The target is L-rhamnose mutarotase from a Phycisphaerae bacterium: MTSNAAKPVYGTTNPTPGQVEASGVKRMGSVFALDPEHEQLYRDLHANAWPGIVEQLHKSNIRNFSIFITELAGRKYVVSYYEYIGSDFEADQQAMAEDPETHRWWQALGPCEMPGIDCGEMDPVFLME

The starting binder is a nanobody of 126 residues: EVQLQASGGGLVQAGGSLRLSCAASGRLSDDSIVAWFRQAPGKEREFVTAIHWSKDGTSYTDSVKGRFTISRDNAKNTVYLEMNSLKPEDTAVYYCATVEYVGLSYWKFAALYDYWGQGTQVTVSS

A model of the two together, with the target as the first chain:
């Protein structure tokens, strides 16, 4: 949290962290800036993701992974949403990082990112199932 | 083909500062990422910070944001870590490592890094 950040507000449609943990499903949102010279590469790769990548995502307990591209103030962004249904997120991330096909996939995508623009997890504020 | 040498560690009191250096012998490509990891006794190696070798871009783990600054000097083939406001929990062996062609979200994964330097000890006394 930055200084001056708003405080979280929990209620009937925004569960507490404890309620989220008890549910067994964590919902993750993230954003990064997309390099416009590689937008077409990004789209081409994700239209036909390698089968081993989809398999590894499943093995690492990731579900309902959706990715969107949008433009704000003249800059392209990738917005991602996914659900994590495992019990040890760090171990599941480590398994992805150790998978050789996932490594090649991430290397193929590296040029698509515009580093130097803050990339972060989004705060949940509303849940309706 | 890249060899990395981390240096600059030492003993410092809490609140103090240190500057670490990671000198590369061999060519770092324009797509290289150089990262600092640290390992305290009995713990797993953890990500501290990383910098893109040619583009603007840095990443920091939350516990060091605002206290640590990574920078590079391409002419000297060297990456620096300025550590300020040091705390006893920063005590660890610090390693630098490099990898090519990975996006910012993946810089934190130690398993991706191809070349690792020898560590330099940082000890922060209370």
């Amino acid at each position: 949290m930055t200084s001056n950040a708003a405080k979280p507000v929990y209620g009937t449609t925004n569960p507490t962290p404890g309620q989220v943990e008890a549910s067994g499903v964590k919902r993750m949102g993230s954003v990064f800036a997309l390099d416009p010279e590689h937008e077409q590469l990004y789209r081409d790769l994700h239209a036909n993701a390698w089968p081993g990548i989809v398999e590894q995502l499943h093995k690492s307990n990731i579900r309902n992974f959706s990715i969107f591209i949008t433009e704000l103030a003249g800059r392209k962004y990738v917005v991602s949403y996914y659900e994590y249904i495992g019990s040890d997120f760090e171990a599941d991330q480590q398994a992805m990082a150790e998978d050789p096909e996932t490594h090649r996939w991430w290397q193929a995508l590296g040029p698509c990112e515009m580093p130097g623009i803050d990339c972060g997890e989004m705060d949940p504020v509303f849940l309706m199932e | 083909e890249v060899q990395l040498q981390a240096s600059g560690g030492g003993l410092v009191q809490a609140g103090g500062s240190l500057r670490l250096s990671c000198a590369a012998s061999g060519r770092l490509s324009d797509d290289s990422i150089v990262a600092w990891f640290r390992q305290a006794p009995g713990k797993e190696r953890e990500f501290v910070t990383a910098i893109h070798w040619s583009k603007d871009g840095t990443s920091y783990t939350d516990s060091v944001k605002g206290r640590f600054t990574i920078s590079r000097d391409n002419a000297k083939n060297t990456v620096y870590l300025e550590m300020n406001s040091l705390k006893p929990e920063d005590t660890a062996v610090y390693y630098c490592a490099t990898v090519e062609y990975v996006g910012l979200s993946y810089w934190k994964f130690a398993a991706l890094y191809d070349y690792w330097g020898q560590g330099t000890q940082v000890t922060v006394s209370s």

The site combines a helical surface, including target Q93, A97, H103, W106 and Q107, with a loop carrying target E113, P115 and G116. The binder's CDR3 covers the helical part and reaches the loop, where binder W107 joins H52 and K55 of CDR2 around target P115. Numbering runs sequentially along each chain and follows no antibody scheme.

Nothing here is measured: structures and outcomes alike are computed. Each variant is made from the best design so far, called the template, and compared with it.

What would you expect from G57E, in the binder's CDR2? Weaker binding is predicted. Binder G57 only grazes target P115 and G116, and with glutamate there the complex cannot be modelled reliably. Glycine's small size or backbone freedom may be needed beside this loop, and it stays.

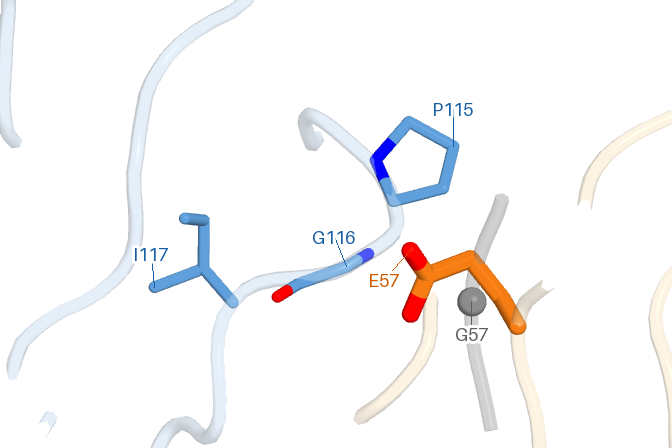
Binder G57E near target P115, G116 and I117, with the old side chain in gray, the new one in orange and target residues in blue. Dashes in these pictures mark polar contacts in a single prediction; the text goes by what most predictions agree on, which may be fewer bonds.

True or false: with L104R in CDR3, the binder no longer binds as well as the template. False; it is predicted to bind better. Leucine rests against target E113 and hydrogen-bonds to it through the binder backbone. Arginine keeps that bond, lies against target P115 and adds hydrogen bonds to the backbone of P115 and I117. Its long, donor-rich side chain probably suits the loop's carbonyls. Binder Y101 also gains a main-chain bond with target G110. L104R enters the template.

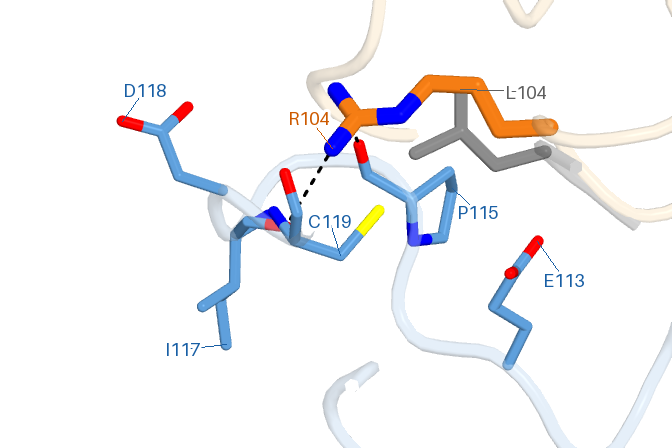
Binder L104R with target E113, P115 and I117.

Does the K108P variant, altered in CDR3, bind more tightly than the template? No, far less tightly, by prediction. Binder K108 hardly meets target Q93, yet proline leaves no trustworthy bound arrangement. With so little contact to lose, the likelier cause is that proline's ring restricts the shape of CDR3. Lysine stays.

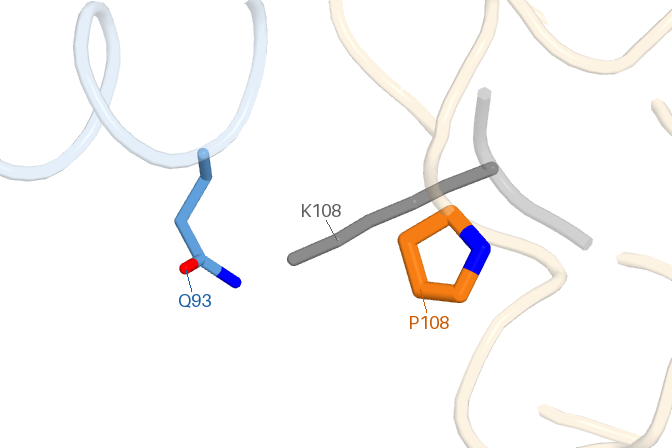
Binder K108P beside target Q93.

How does S105N, also in CDR3, fare against the template? It is predicted to fare about equally. Serine just brushes target E113, and asparagine finds no lasting partner. Binder V102 gains contact with target Q107, to no clear benefit, and the template is unchanged.

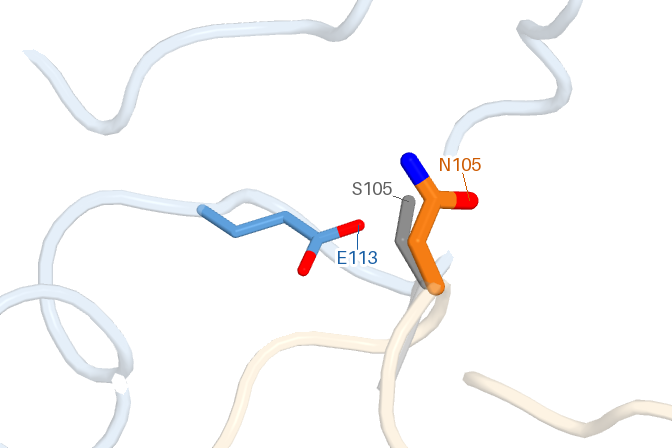
Binder S105N beside target E113.

Would Y106N in CDR3 help or hurt the interaction? It is predicted to help greatly. Both the binder's tyrosine and its replacement lie against target W106, so that contact does not explain the gain. Perhaps the smaller residue lets CDR3 settle more comfortably beside the bulky indole. Y106N is carried forward.

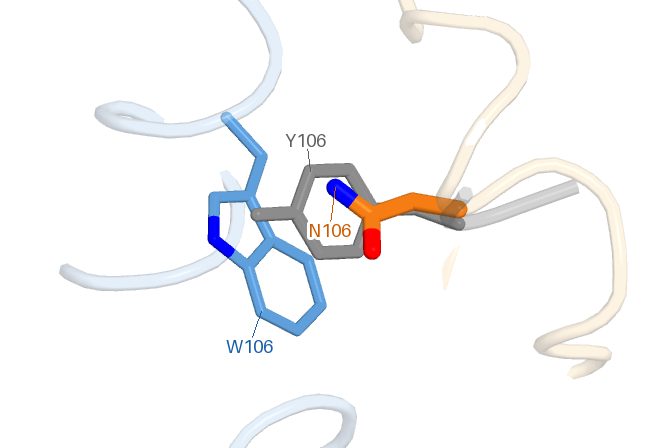
Binder Y106N beside target W106.

What should happen if S105K is applied to the binder? Expect weaker binding. In the present template, binder S105 hydrogen-bonds to target E113 through both backbone and side chain. Lysine holds no steady contact, despite its complementary charge. Losing the serine's bonds plausibly outweighs a new one from binder K55 to the backbone of target E113. The replacement is dropped.

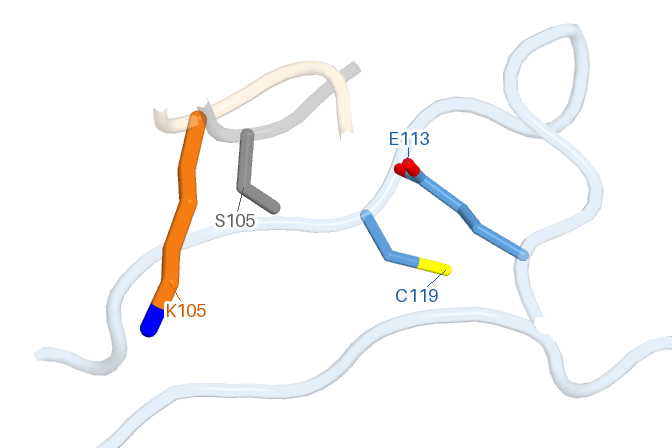
Binder S105K with target E113 and C119.

True or false: S105P leaves the binder with a weaker hold than the template has. True, according to the prediction. Proline has neither a hydroxyl nor a backbone NH, and the serine's hydrogen bonds to target E113 give way to a glancing touch. Binder A111 also loses contact with target E98. These losses may account for the decline, and serine stays.

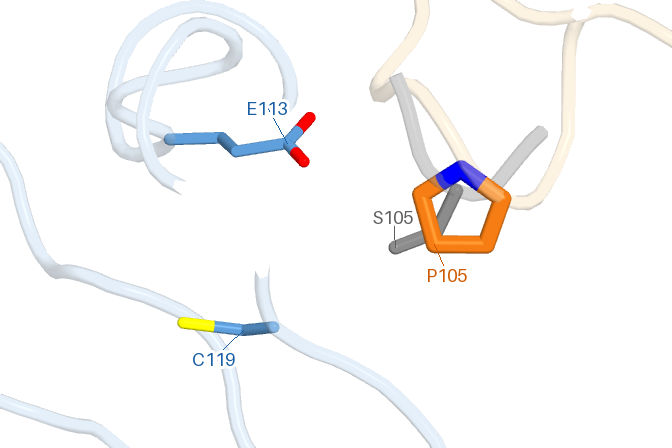
Binder S105P with target E113 and C119.

Does a variant combining D31N in CDR1 with R104S, N106Y and L112V in CDR3 bind more tightly? No, its computed binding is far weaker. Binder N31 skims target G110 and P111, where aspartate had no stable contact. Binder S104 bonds to target E113 but lacks arginine's hold on P115 and I117. Binder Y106 still meets target W106 and adds packing and a hydrogen bond with Q93. Binder V112 touches target A97, giving up leucine's contacts with H103 and W106.

Undoing the earlier gains at 104 and 106 is a plausible cause, but no single replacement can be blamed from this variant. None is kept.

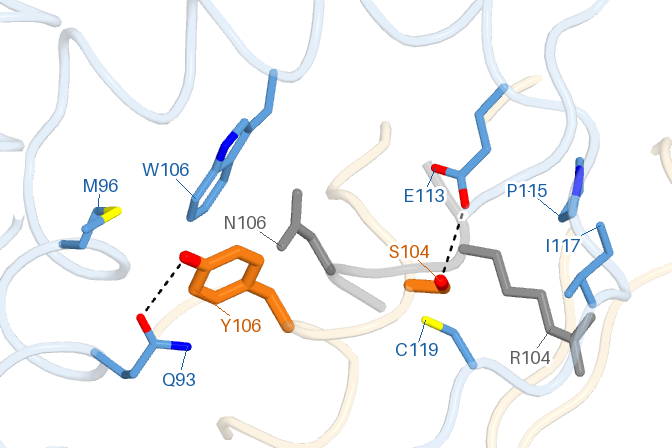
Binder R104S and N106Y with target Q93, W106, E113, P115 and I117.

How does R104N compare with the template? It fares worse in the prediction. Asparagine bonds to the backbone of target P115, and its own backbone bonds to target E113. However, it loses arginine's packing against P115 and the bond to I117, which suggests that reach matters as well as polarity. Arginine stays.

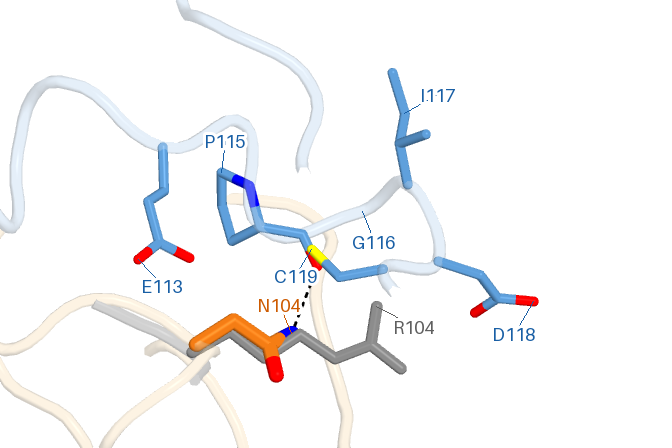
Binder R104N with target E113, P115 and I117.

Would Y101N in CDR3 help or hurt? It is expected to help. Tyrosine leans on target Q107, whereas asparagine sits against target G110 and hydrogen-bonds to its backbone. A short amide seems well suited to the main chain that a glycine leaves accessible. Binder V102 now meets target W106 and Q107, and binder K55 bonds to the backbone of target E113. Although binder R104 loses its bond to target I117 and binder A111 leaves target E98, this variant becomes the template.

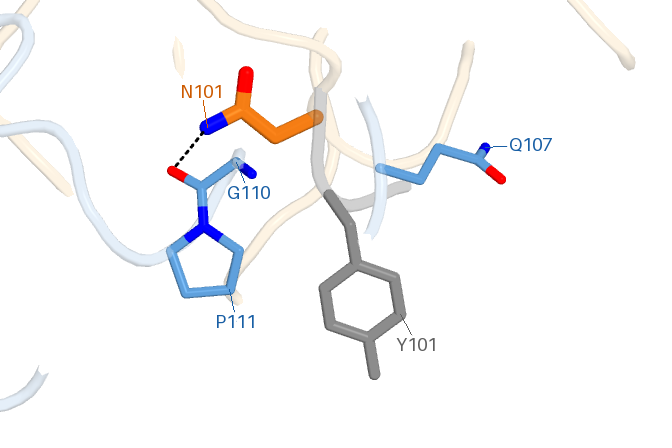
Binder Y101N with target Q107, G110 and P111.

What would you expect from S105K on this new template? Expect roughly unchanged binding. Neither serine nor lysine now has a steady target contact, though binder F109 gains one with target Q94. The earlier penalty came when serine was bonded to target E113, so the cost of a replacement appears to depend on what the old residue is doing. The template keeps serine.

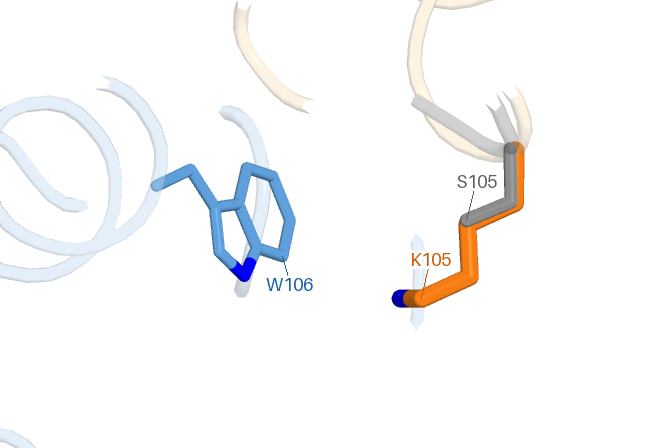
Binder S105K with target W106.

True or false: V99G, early in CDR3, weakens binding. False; modelled binding is about as good. Valine only skirts target H103 and Q107, and glycine makes no lasting contact, so this side chain seems to contribute little. Binder R104 regains its bond to target I117, while binder K55 and E100 lose theirs to target E113 and Q107, respectively. The template stands.

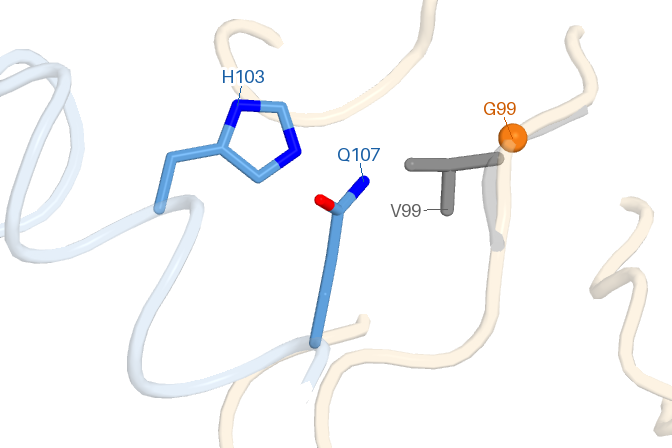
Binder V99G with target H103 and Q107.

Does L112F, late in CDR3, tighten binding? No, it is predicted to loosen it greatly. Leucine fits among target A97, H103 and W106, and phenylalanine keeps A97 and W106 but loses H103. Binder N101 also comes away from target G110, and binder K55 loses its bond to target E113. The rigid ring may be too large, shifting the binder across the site. Leucine stays.

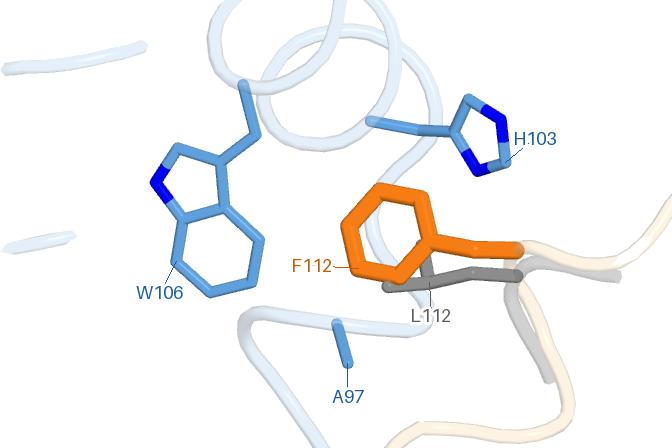
Binder L112F with target A97, H103 and W106.

How does the N101Q variant fare? Worse than the template, by prediction. The longer amide trades target G110 for a bond to the backbone of Q107 and contact with P111. Binder R104, S105 and A111 gain contacts, but binder V102 leaves target W106, and binder K55 loses its salt bridge with target D35 and its bond to E113. Asparagine's length apparently fits better, and it is retained.

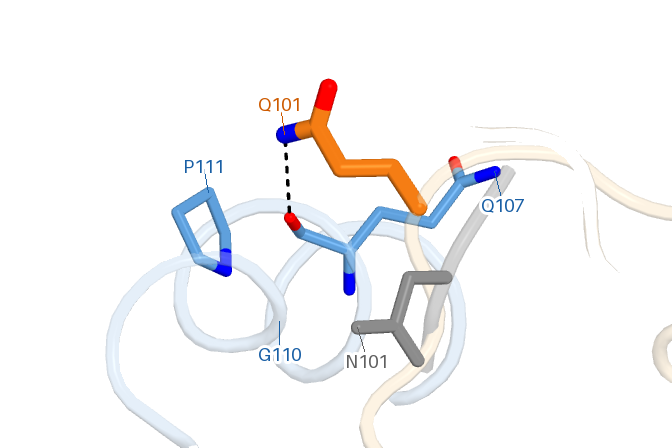
Binder N101Q with target Q107, G110 and P111.

Would D31N, V99G, E100T and L112V together help or hurt? They are predicted to help. Binder position 31 stays at the fringe, near target P111, and G99 loses valine's faint contacts. Binder T100 rests against target Q107, where glutamate made a bond through its backbone. Binder V112 keeps target H103 and W106 but releases A97.

Elsewhere, binder R104 regains target I117 and binder A111 regains target E98, while binder K55 loses its bond to target E113 and binder N101 its packing on target G110. Smaller side chains may seat CDR3 better, but no replacement can take the credit, and V99G alone made little difference. All four enter the template.

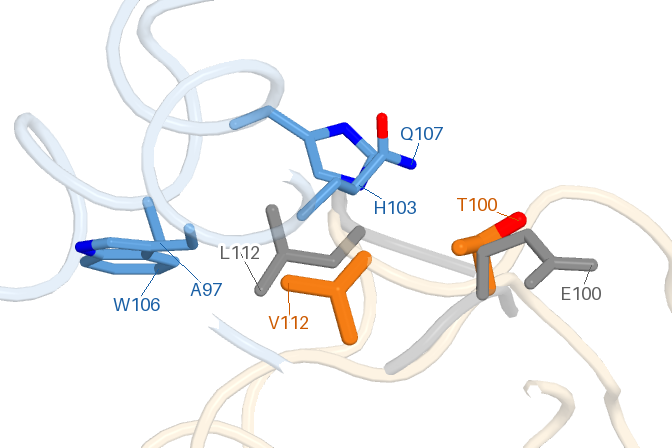
Binder L112V and E100T with target A97, H103, W106 and Q107.

What would T100I do? Expect about the same binding. Threonine and isoleucine are both beta-branched and both lie against target Q107, suggesting that the hydroxyl is dispensable. The template keeps threonine.

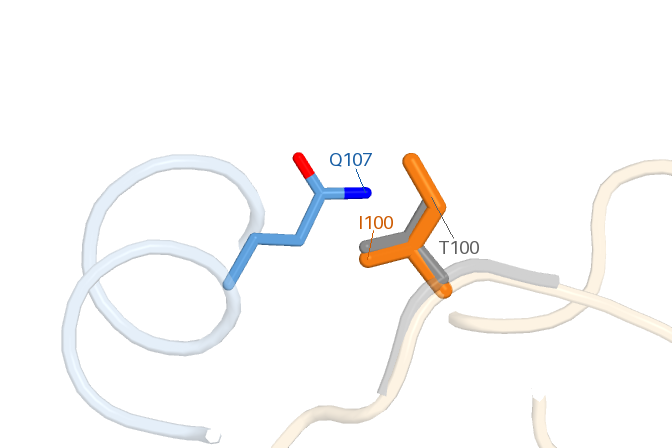
Binder T100I beside target Q107.

True or false: with V102I in CDR3, the binder falls short of the template. True, it is predicted to bind less well. Both residues contact target W106 and Q107, so the contacts offer no explanation, though the extra carbon may crowd a snug fit. Valine stays.

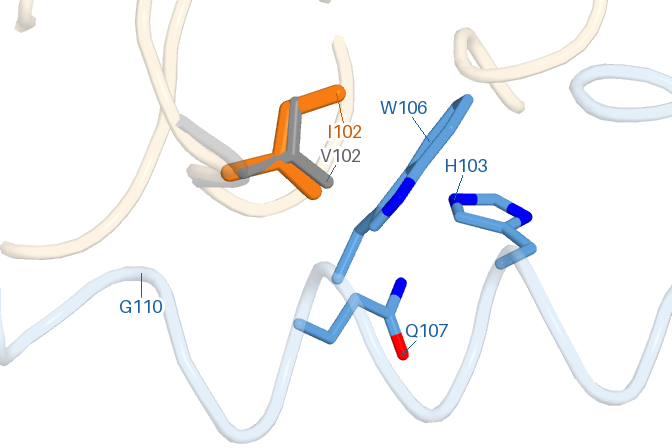
Binder V102I with target H103, W106, Q107 and G110.

Does the CDR3 variant G103H bind more tightly than the template? No, far less tightly in the prediction. Binder G103 lightly touches target W106, G110 and E113. Histidine presses against target F32 and E113, and neighbouring binder R104 loses its bond to target I117. The added bulk, or the loss of glycine's flexibility, probably distorts this stretch of CDR3. Glycine stays.

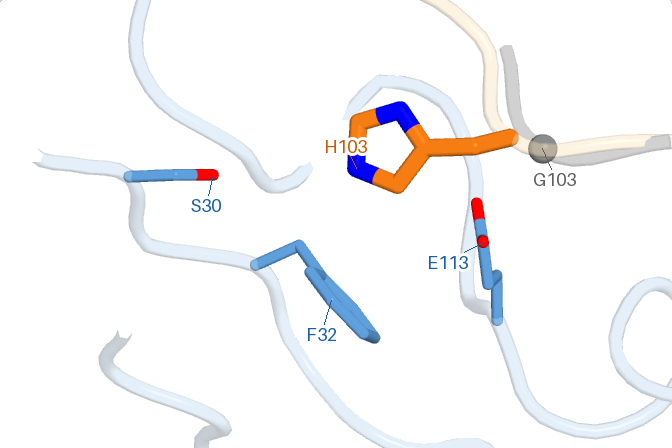
Binder G103H with target S30, F32 and E113.

The best design overall carries D31N, V99G, E100T, Y101N, L104R, Y106N and L112V. Its interface is modelled with confidence, and it is predicted to bind far better than the starting nanobody.

Its sequence is: EVQLQASGGGLVQAGGSLRLSCAASGRLSDNSIVAWFRQAPGKEREFVTAIHWSKDGTSYTDSVKGRFTISRDNAKNTVYLEMNSLKPEDTAVYYCATGTNVGRSNWKFAAVYDYWGQGTQVTVSS

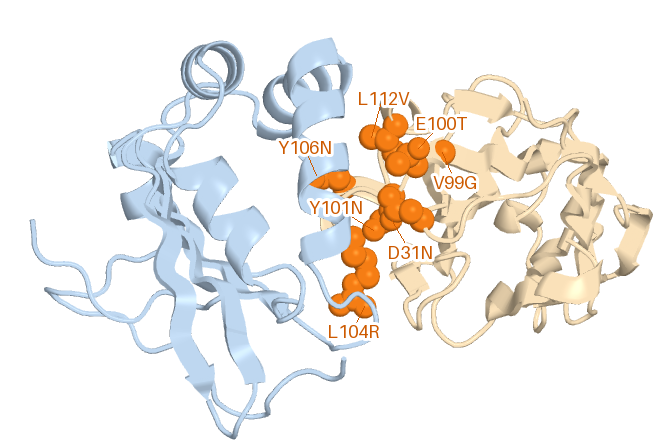
The whole final complex, with the target in pale blue, the binder in pale orange and side chains that differ from the start as orange spheres.

Against this target, the predictions favor hydrogen-bond donors of the right length to reach its backbone: a long arginine at binder 104 for target P115 and I117, and a short asparagine at binder 101 for target G110. Around target W106 and Q107 they favor compact side chains, above all asparagine at binder 106, along with valine at 102, threonine or isoleucine at 100, and valine or leucine at 112.

Other binder residues support the modelled interface but were never varied. H52, K55 and W107 surround target P115, K55 pairs with target D35, and D56 bonds backbone to backbone with target G116. The aromatic F109 covers target Q93, A97 and W106, and A111 meets target E98.

The predictions favor keeping the binder's glycines at 57 and 103, and keeping serine at 105 wherever it bonds to target E113. They argue against proline at binder 105 or 108, a shorter side chain at 104, and added bulk at 101, 102, 106 or 112.